# Nanobody variants against a RelE/StbE family toxin

The target is a bacterial type II toxin-antitoxin system mRNA interferase toxin of the RelE/StbE family.

Target sequence: MYTLSWSNGFRRGFKKATRKDPVLQEKIFSALEKLSREPFDPSLKAHKLHGKLIGLWACQVEYDCRIVFTFDKDPDSGKDLIVLVDIGKHDEVY

Starting nanobody, numbered sequentially along the chain: EVQLVESGGGLVQPGGSLRLSCAASGFTLQLFDMSWVRQAPGKGLEWIGRIDFFGDTSYNPSLKSLVTISRDNSKNTLYLQMNSLRAEDTATYYCAREKRFTGAFDYWGQGTTVTVSS

Folding the sequences together gives this model.
Amino acid sequence: MYTLSWSNGFRRGFKKATRKDPVLQEKIFSALEKLSREPFDPSLKAHKLHGKLIGLWACQVEYDCRIVFTFDKDPDSGKDLIVLVDIGKHDEVY
Amino acid sequence: EVQLVESGGGLVQPGGSLRLSCAASGFTLQLFDMSWVRQAPGKGLEWIGRIDFFGDTSYNPSLKSLVTISRDNSKNTLYLQMNSLRAEDTATYYCAREKRFTGAFDYWGQGTTVTVSS
């Protein structure tokens, strides 16, 4: 099970994507719950990114909404982390 | 099933400090807005403060200087630090989960009692 870490980019993208859209917000929380427990659940379609985004991963919330993330460890506790880097439409996060 | 279990209450002298815990199970604490609420004997509910899912806190202005809300997401546990306690802080303290989009609380713990007495 992974602890989630919120970047400033993710926080801004989350607020933009979910403004007045409770259906998308629920889908995002469902995806985050799966990501924290089973990041490779087939429904997330998690995959590595390449090029300038090398070292990052993306997963799908819905057709036109992606979460960009990476794996890390908390240096103090040794706990496994998922760092949430960005969220938004395909064109906005790639 | 969702459960919230408060602990850490007890007898404390005026001017003392106390940290309450709220152990959450059946859901991921980090993904919900969480509040602390208290009820003094014979009184109504008083909201203490909130930590949102991003970790940002907000407080009842009358209590802001006396309390700090925090959480340990790896332990699925919410905390309330209280300082400079007075007799009027004697109450049962509850943690509560906010139902998304409603501003209402959908789950409460059974509470932990703090008694401030010399």

All structures and binding outcomes here are computed predictions, not measurements.

## F54E

Binder F54 in CDR2 trades its aromatic ring for an acid. The starting design has no reliable pose, so its contacts are unknown. The mutation is predicted to be harmful, and the start remains the baseline. The variant's placement is also uncertain, leaving no structural explanation.

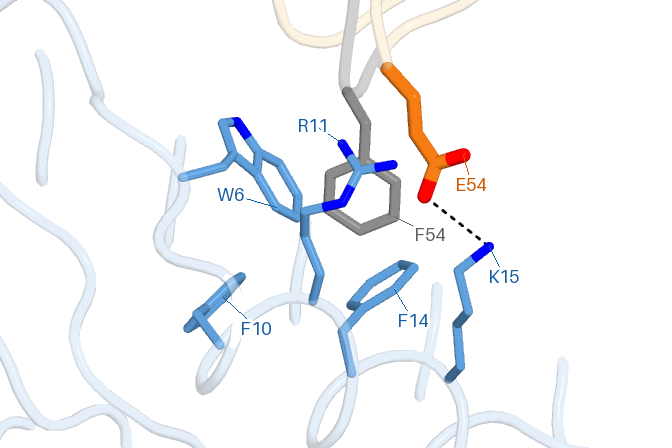
F54E is shown with target W6, R11 and K15, with the old side chain gray, the new one orange and target residues blue. These views use one predicted model apiece and draw its polar contacts as dashes; some don't hold up in repeat predictions, and the text doesn't count them.

## L31F, F53Y and R100G

This variant adds a ring in CDR1 and a hydroxyl in CDR2, and removes a charged side chain from CDR3. The calculation disfavors it. Without a dependable pose, no single mutation can be blamed.

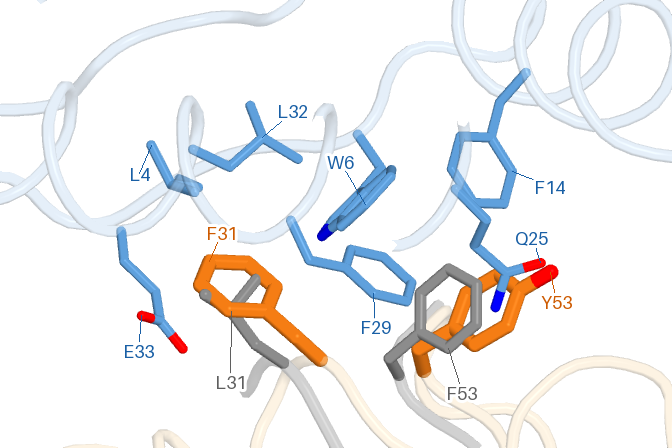
L31F and F53Y are shown with target W6, F14, F29 and L32.

## T28A, Q30K and F53Y

Here F53Y accompanies CDR1 mutations that remove a hydroxyl and add a positive charge. The set is predicted to diminish binding, and the binder's position stays unresolved.

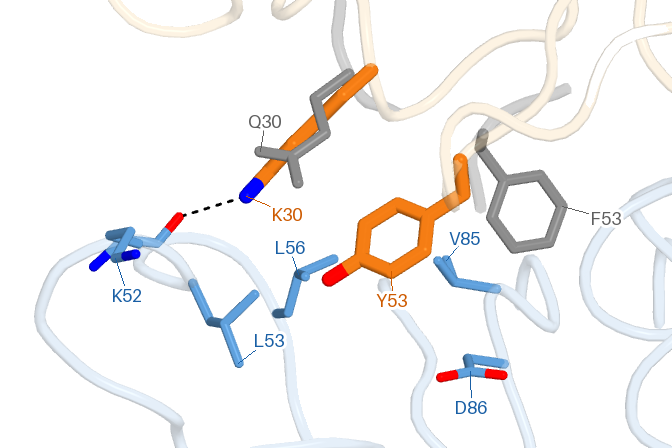
F53Y and Q30K are shown with target K52, L53 and D86, with the old binder laid onto the new pose.

## F53Y, D56N and R100N

Alongside F53Y, neutral amides replace an acid in CDR2 and a base in CDR3. This combination is disfavored by the calculation, with no trustworthy contacts to interpret.

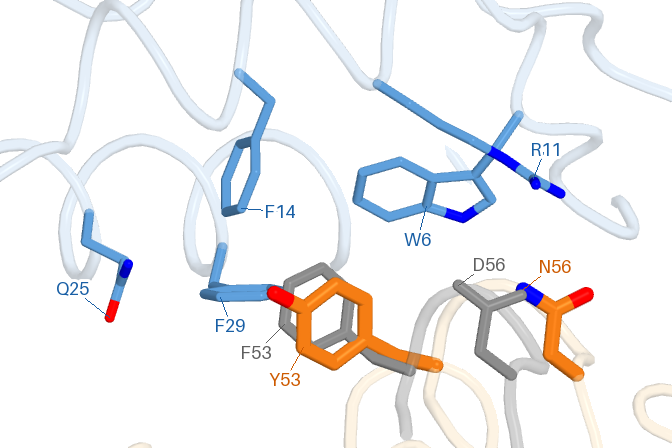
F53Y and D56N are shown with target W6, R11, F14 and F29.

## R100W

A bulky indole replaces the charged group of binder R100. The predicted effect is harmful, and the pose remains too uncertain to say why. The start is still the baseline.

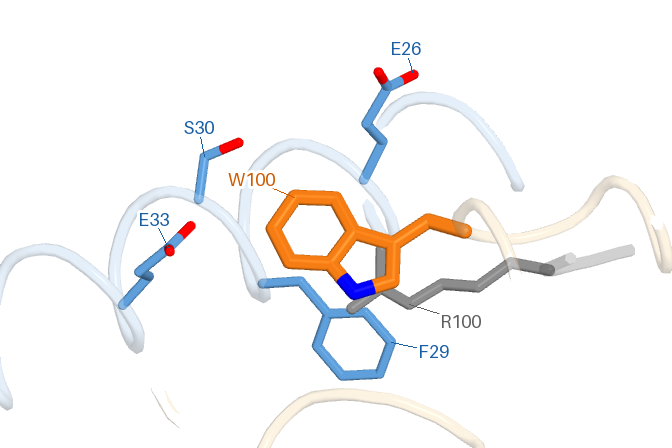
R100W is shown with target E26, F29, S30 and E33.

## D33S, F53Y and K99N

F53Y now comes with neutral replacements for binder D33 in CDR1 and K99 in CDR3. The calculation strongly favors this variant, which becomes the baseline.

A defined pose emerges. Binder Y53 forms a backbone hydrogen bond with target W6 and nestles against target W6, F14 and F29, an aromatic patch well suited to another ring. Binder S33 and N99 make no persistent target contact, so any benefit from them is probably indirect, perhaps through loop shape or the removal of charges near the interface. F53Y also appears in disfavored variants, and the credit belongs to the combination.

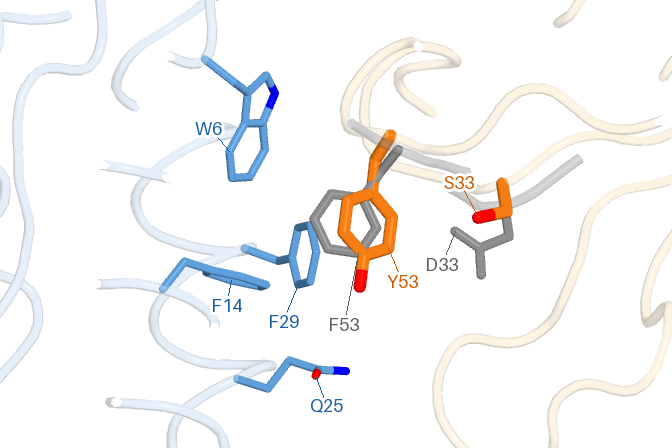
F53Y and D33S are shown with target W6, F14, Q25 and F29.

## L31P, F54Y and R100S

Binder L31 lies against target helix residues F29, L32 and E33, and binder F54 against target W6, R11, F14 and K15. Binder R100 forms a salt bridge with target E26 and leans on target F29.

Replacing all three is predicted to diminish binding sharply, and the defined pose is lost. Proline may distort CDR1, the added hydroxyl may fit poorly, and serine cannot keep the salt bridge, but these effects cannot be separated.

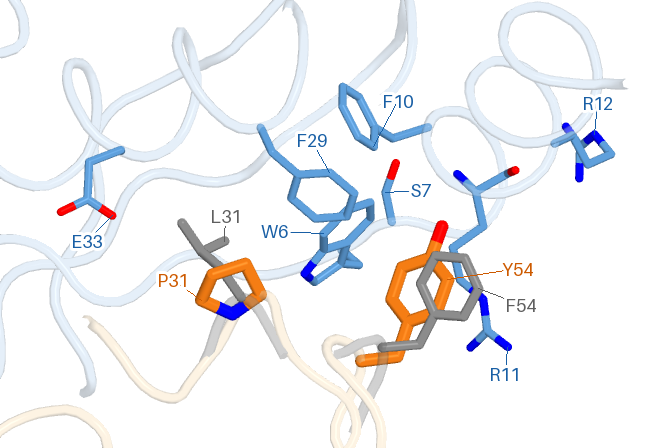
F54Y and L31P are shown with target W6, R11, F29 and E33, with the variant laid onto the earlier design's pose.

## T28S

Binder T28 in CDR1 hydrogen-bonds to target E33, and serine keeps its hydroxyl while dropping the methyl. The mutation is predicted to be helpful and joins the baseline.

S28 only grazes target E33, but binder Q30 gains a hydrogen bond to the backbone of target Y2. The unbranched residue may let CDR1 settle better against the target's N-terminus.

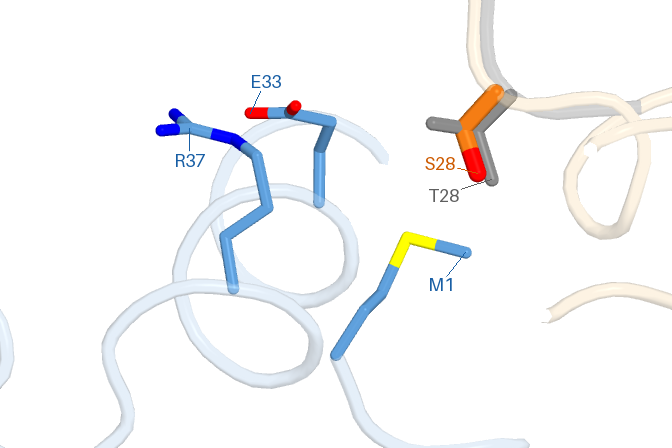
T28S is shown with target M1, E33 and R37.

## Y53W

This mutation enlarges the binder ring that rests on target W6, F14 and F29. It is predicted to be harmless but no real gain, so Y53 stays.

W53 keeps the backbone hydrogen bond and the packing with target W6 and F29, but no longer contacts F14. Its broader ring may offset that loss.

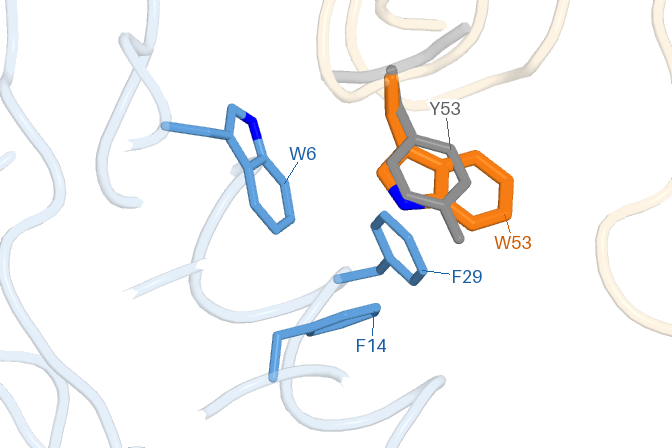
Y53W is shown with target W6, F14 and F29.

## Y53M, F54A and R100Q

Binder Y53 occupies the aromatic patch, and R100 pairs with target E26. In this baseline, binder F54 contacts target W6, R11 and K15 and has a backbone hydrogen bond with R11. Together, the mutations are strongly disfavored by the calculation.

No reliable pose remains, plausibly because both CDR2 rings and the CDR3 charge disappear at once.

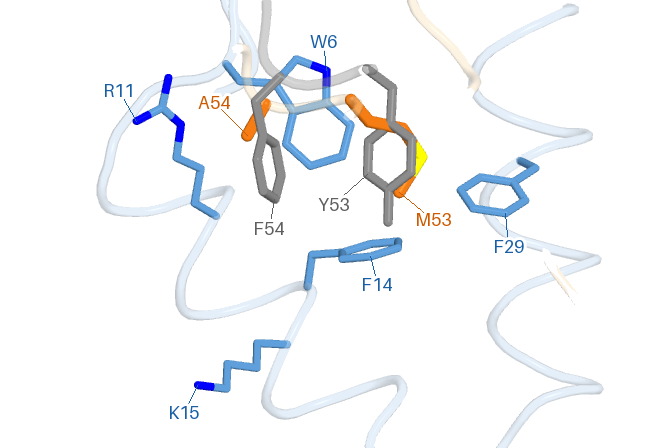
Y53M and F54A are shown with target W6, R11, F14, K15 and F29.

## Q30Y, R100M and F101Q

Binder Q30 hydrogen-bonds to the backbone of target Y2 and L4. In CDR3, R100 engages target E26 and F29, while F101 rests on target P22. Changing all three is predicted to be very harmful.

The binder can no longer be placed with confidence. Losing the amide at 30 and the charge at 100 may undo polar anchors in separate loops, though no mutation is isolated.

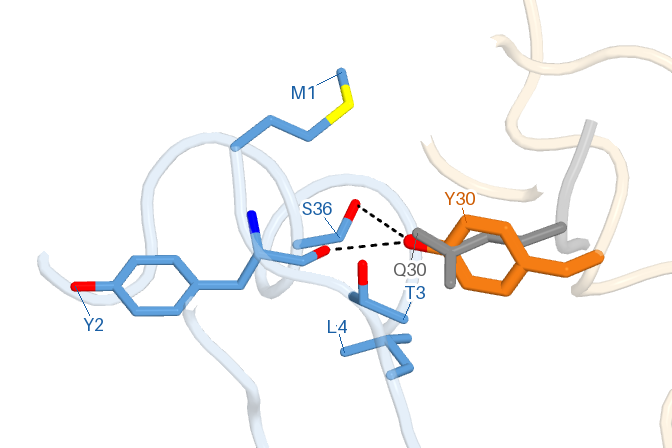
Q30Y is shown with target Y2, T3, L4 and S36.

## F54E, R100Y and F101H

These mutations replace the binder's ring beside target W6, R11 and K15, its partner for target E26, and its ring on target P22. Predicted binding is greatly diminished.

The pose becomes uncertain. An acid near target R11 and K15 might seem complementary, but any such attraction appears insufficient in a variant that gives up both the F54 ring and the R100 charge.

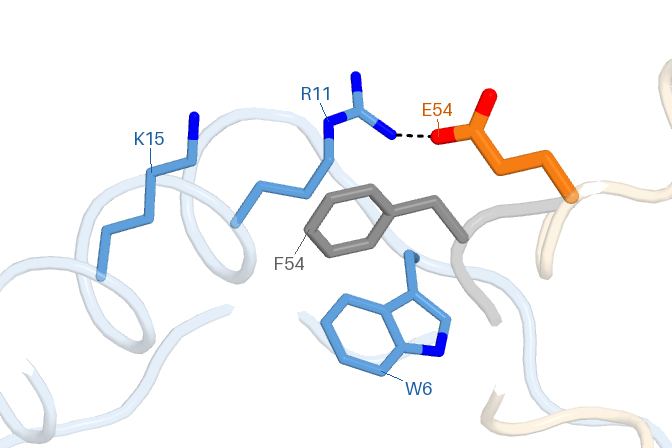
F54E is shown with target W6, R11 and K15.

## L31D

An acid replaces binder L31, which sits against target F29, L32 and E33. The calculation strongly disfavors this mutation and yields no dependable pose. Aspartate probably sacrifices hydrophobic packing while bringing a negative charge close to target E33.

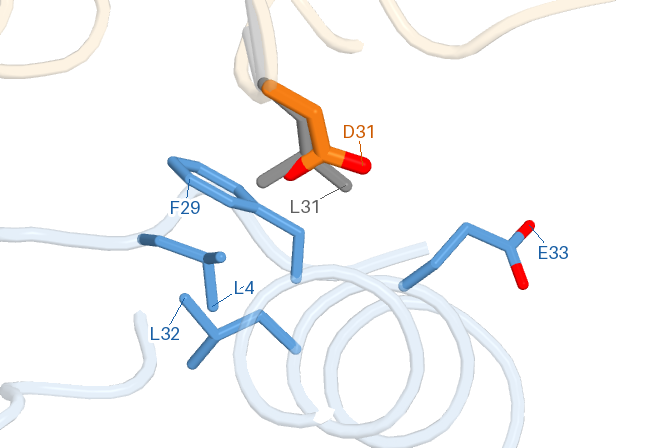
L31D is shown with target L4, F29, L32 and E33, with the variant laid onto the earlier design's pose.

## F54L

Leucine keeps binder position 54 hydrophobic but removes the ring that meets target W6, R11 and K15. The change is predicted to be very harmful.

L54 still touches target W6 and R11, but loses K15 and the backbone hydrogen bond with R11. Binder Y53 also loses its backbone hydrogen bond with target W6, and binder D56 its salt bridge with target R11. The phenyl ring therefore seems to position the surrounding CDR2 loop.

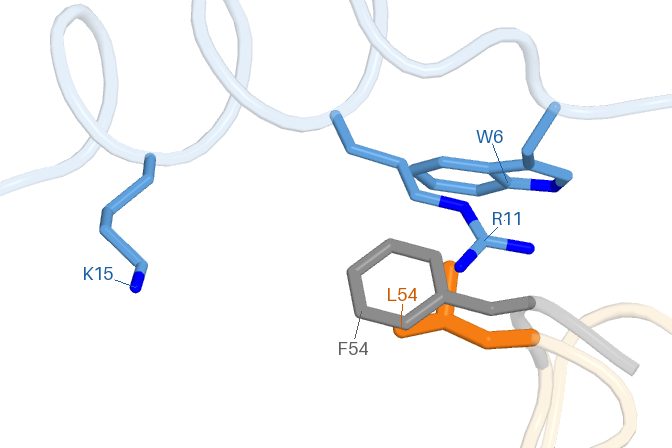
F54L is shown with target W6, R11 and K15.

## Q30N

Binder Q30 reaches the backbone of target Y2 and L4 and lies against L4. Asparagine offers the same amide on a shorter arm. This is predicted to diminish binding substantially.

N30 has no lasting target contact, suggesting that reach matters. Binder framework residue N73 gains a hydrogen bond to the target Y2 backbone, apparently without making up the loss.

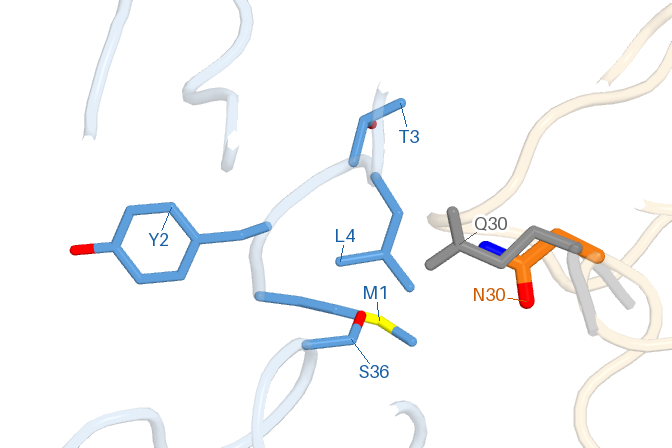
Q30N is shown with target Y2, T3, L4 and S36.

## Y53F, R100Y and T102D

Binder Y53 sits on the aromatic patch, R100 contacts target E26 and F29, and T102 in CDR3 has no stable partner. The variant is heavily disfavored by the calculation.

F53 preserves the tyrosine's contacts, and D102 remains unengaged. Y100 still touches target F29 but cannot form the salt bridge with E26. That loss is the most visible explanation, although the other mutations may contribute.

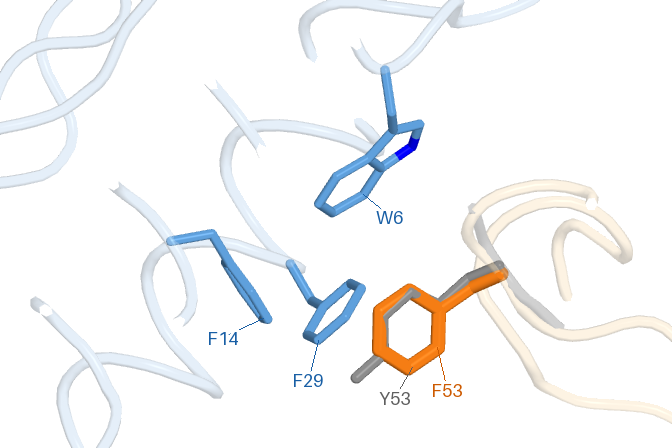
Y53F is shown with target W6, F14 and F29.

## Y53V

A small branched side chain replaces the binder ring lying on target W6, F14 and F29. The mutation is predicted to be harmful, and the baseline keeps Y53.

V53 contacts target W6 and F29 but loses F14 and the backbone hydrogen bond. Since Y53W gives up F14 at no evident cost, the missing bond or the smaller surface is the likelier cause.

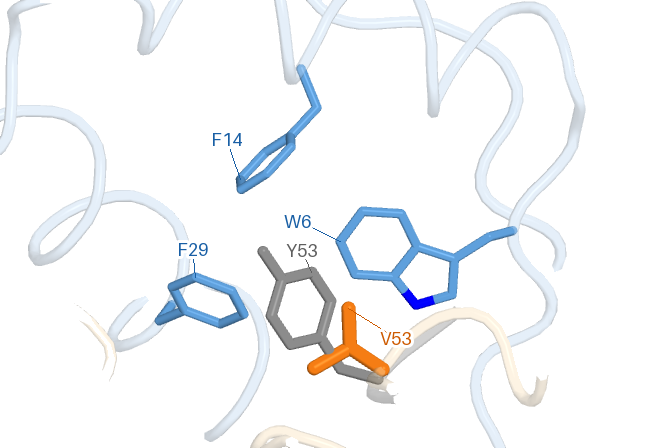
Y53V is shown with target W6, F14 and F29.

## F101H

Binder F101 rests on target P22, and histidine offers a smaller, polar ring. The mutation is predicted to boost binding and is carried forward.

H101 retains the contact with target P22 and adds both packing and a hydrogen bond with target E26. A polar ring likely suits this acidic part of the helix. The earlier loss with F54E, R100Y and F101H thus probably stems from the other two mutations.

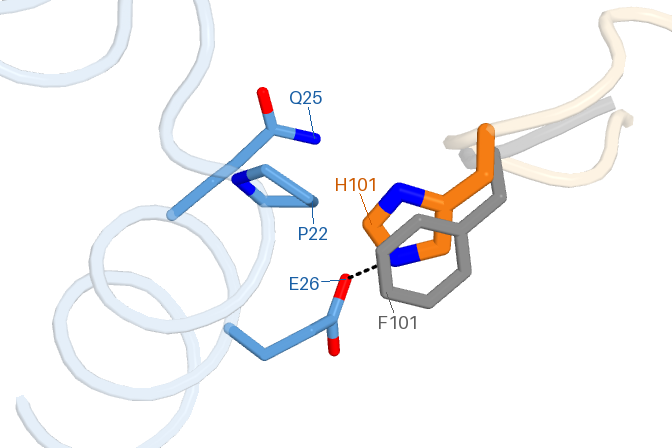
F101H is shown with target P22, Q25 and E26.

## T28S, D33S, F53Y, K99N and F101H together

The best design overall carries these five mutations. The calculation strongly favors it over the start and models its interface with confidence.

Final sequence: EVQLVESGGGLVQPGGSLRLSCAASGFSLQLFSMSWVRQAPGKGLEWIGRIDYFGDTSYNPSLKSLVTISRDNSKNTLYLQMNSLRAEDTATYYCARENRHTGAFDYWGQGTTVTVSS

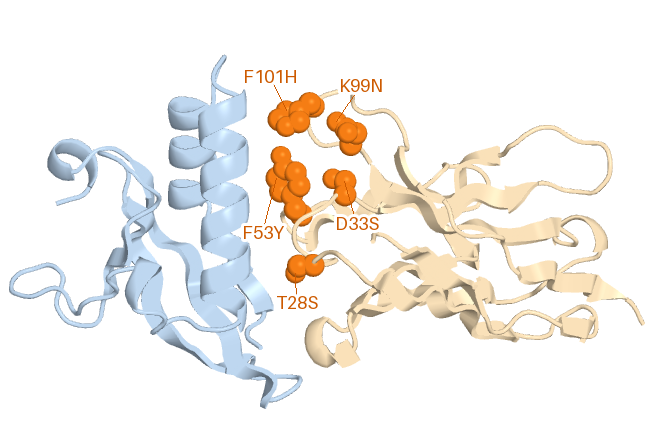
The whole final complex is shown with the target pale blue, the binder pale orange and side chains that differ from the start as orange spheres.

## What this target wants from a binder

In CDR2, the predictions favor aromatic residues at 53 and 54. Tyrosine and tryptophan serve about equally at 53, against target W6 and F29, while phenylalanine is preferred at 54, against target W6, R11 and K15. Binder D56 adds a salt bridge with target R11.

In CDR1, they favor serine at 28, glutamine at 30 to reach the target backbone, and hydrophobic leucine at 31. In CDR3, they favor R100 and H101, both engaging target E26, although the evidence for R100 within this pose comes only from combined mutations. Binder S33 and N99 are worth keeping with Y53, since the pose appears with that set. The modelled framework also contributes, with D72 pairing with target K79 and N73 hydrogen-bonding to target T3, but no variant tests those positions.

The predictions argue against an acid at 31, a shorter amide at 30, aliphatic replacements for either CDR2 ring, and combinations that remove the positive charge at 100.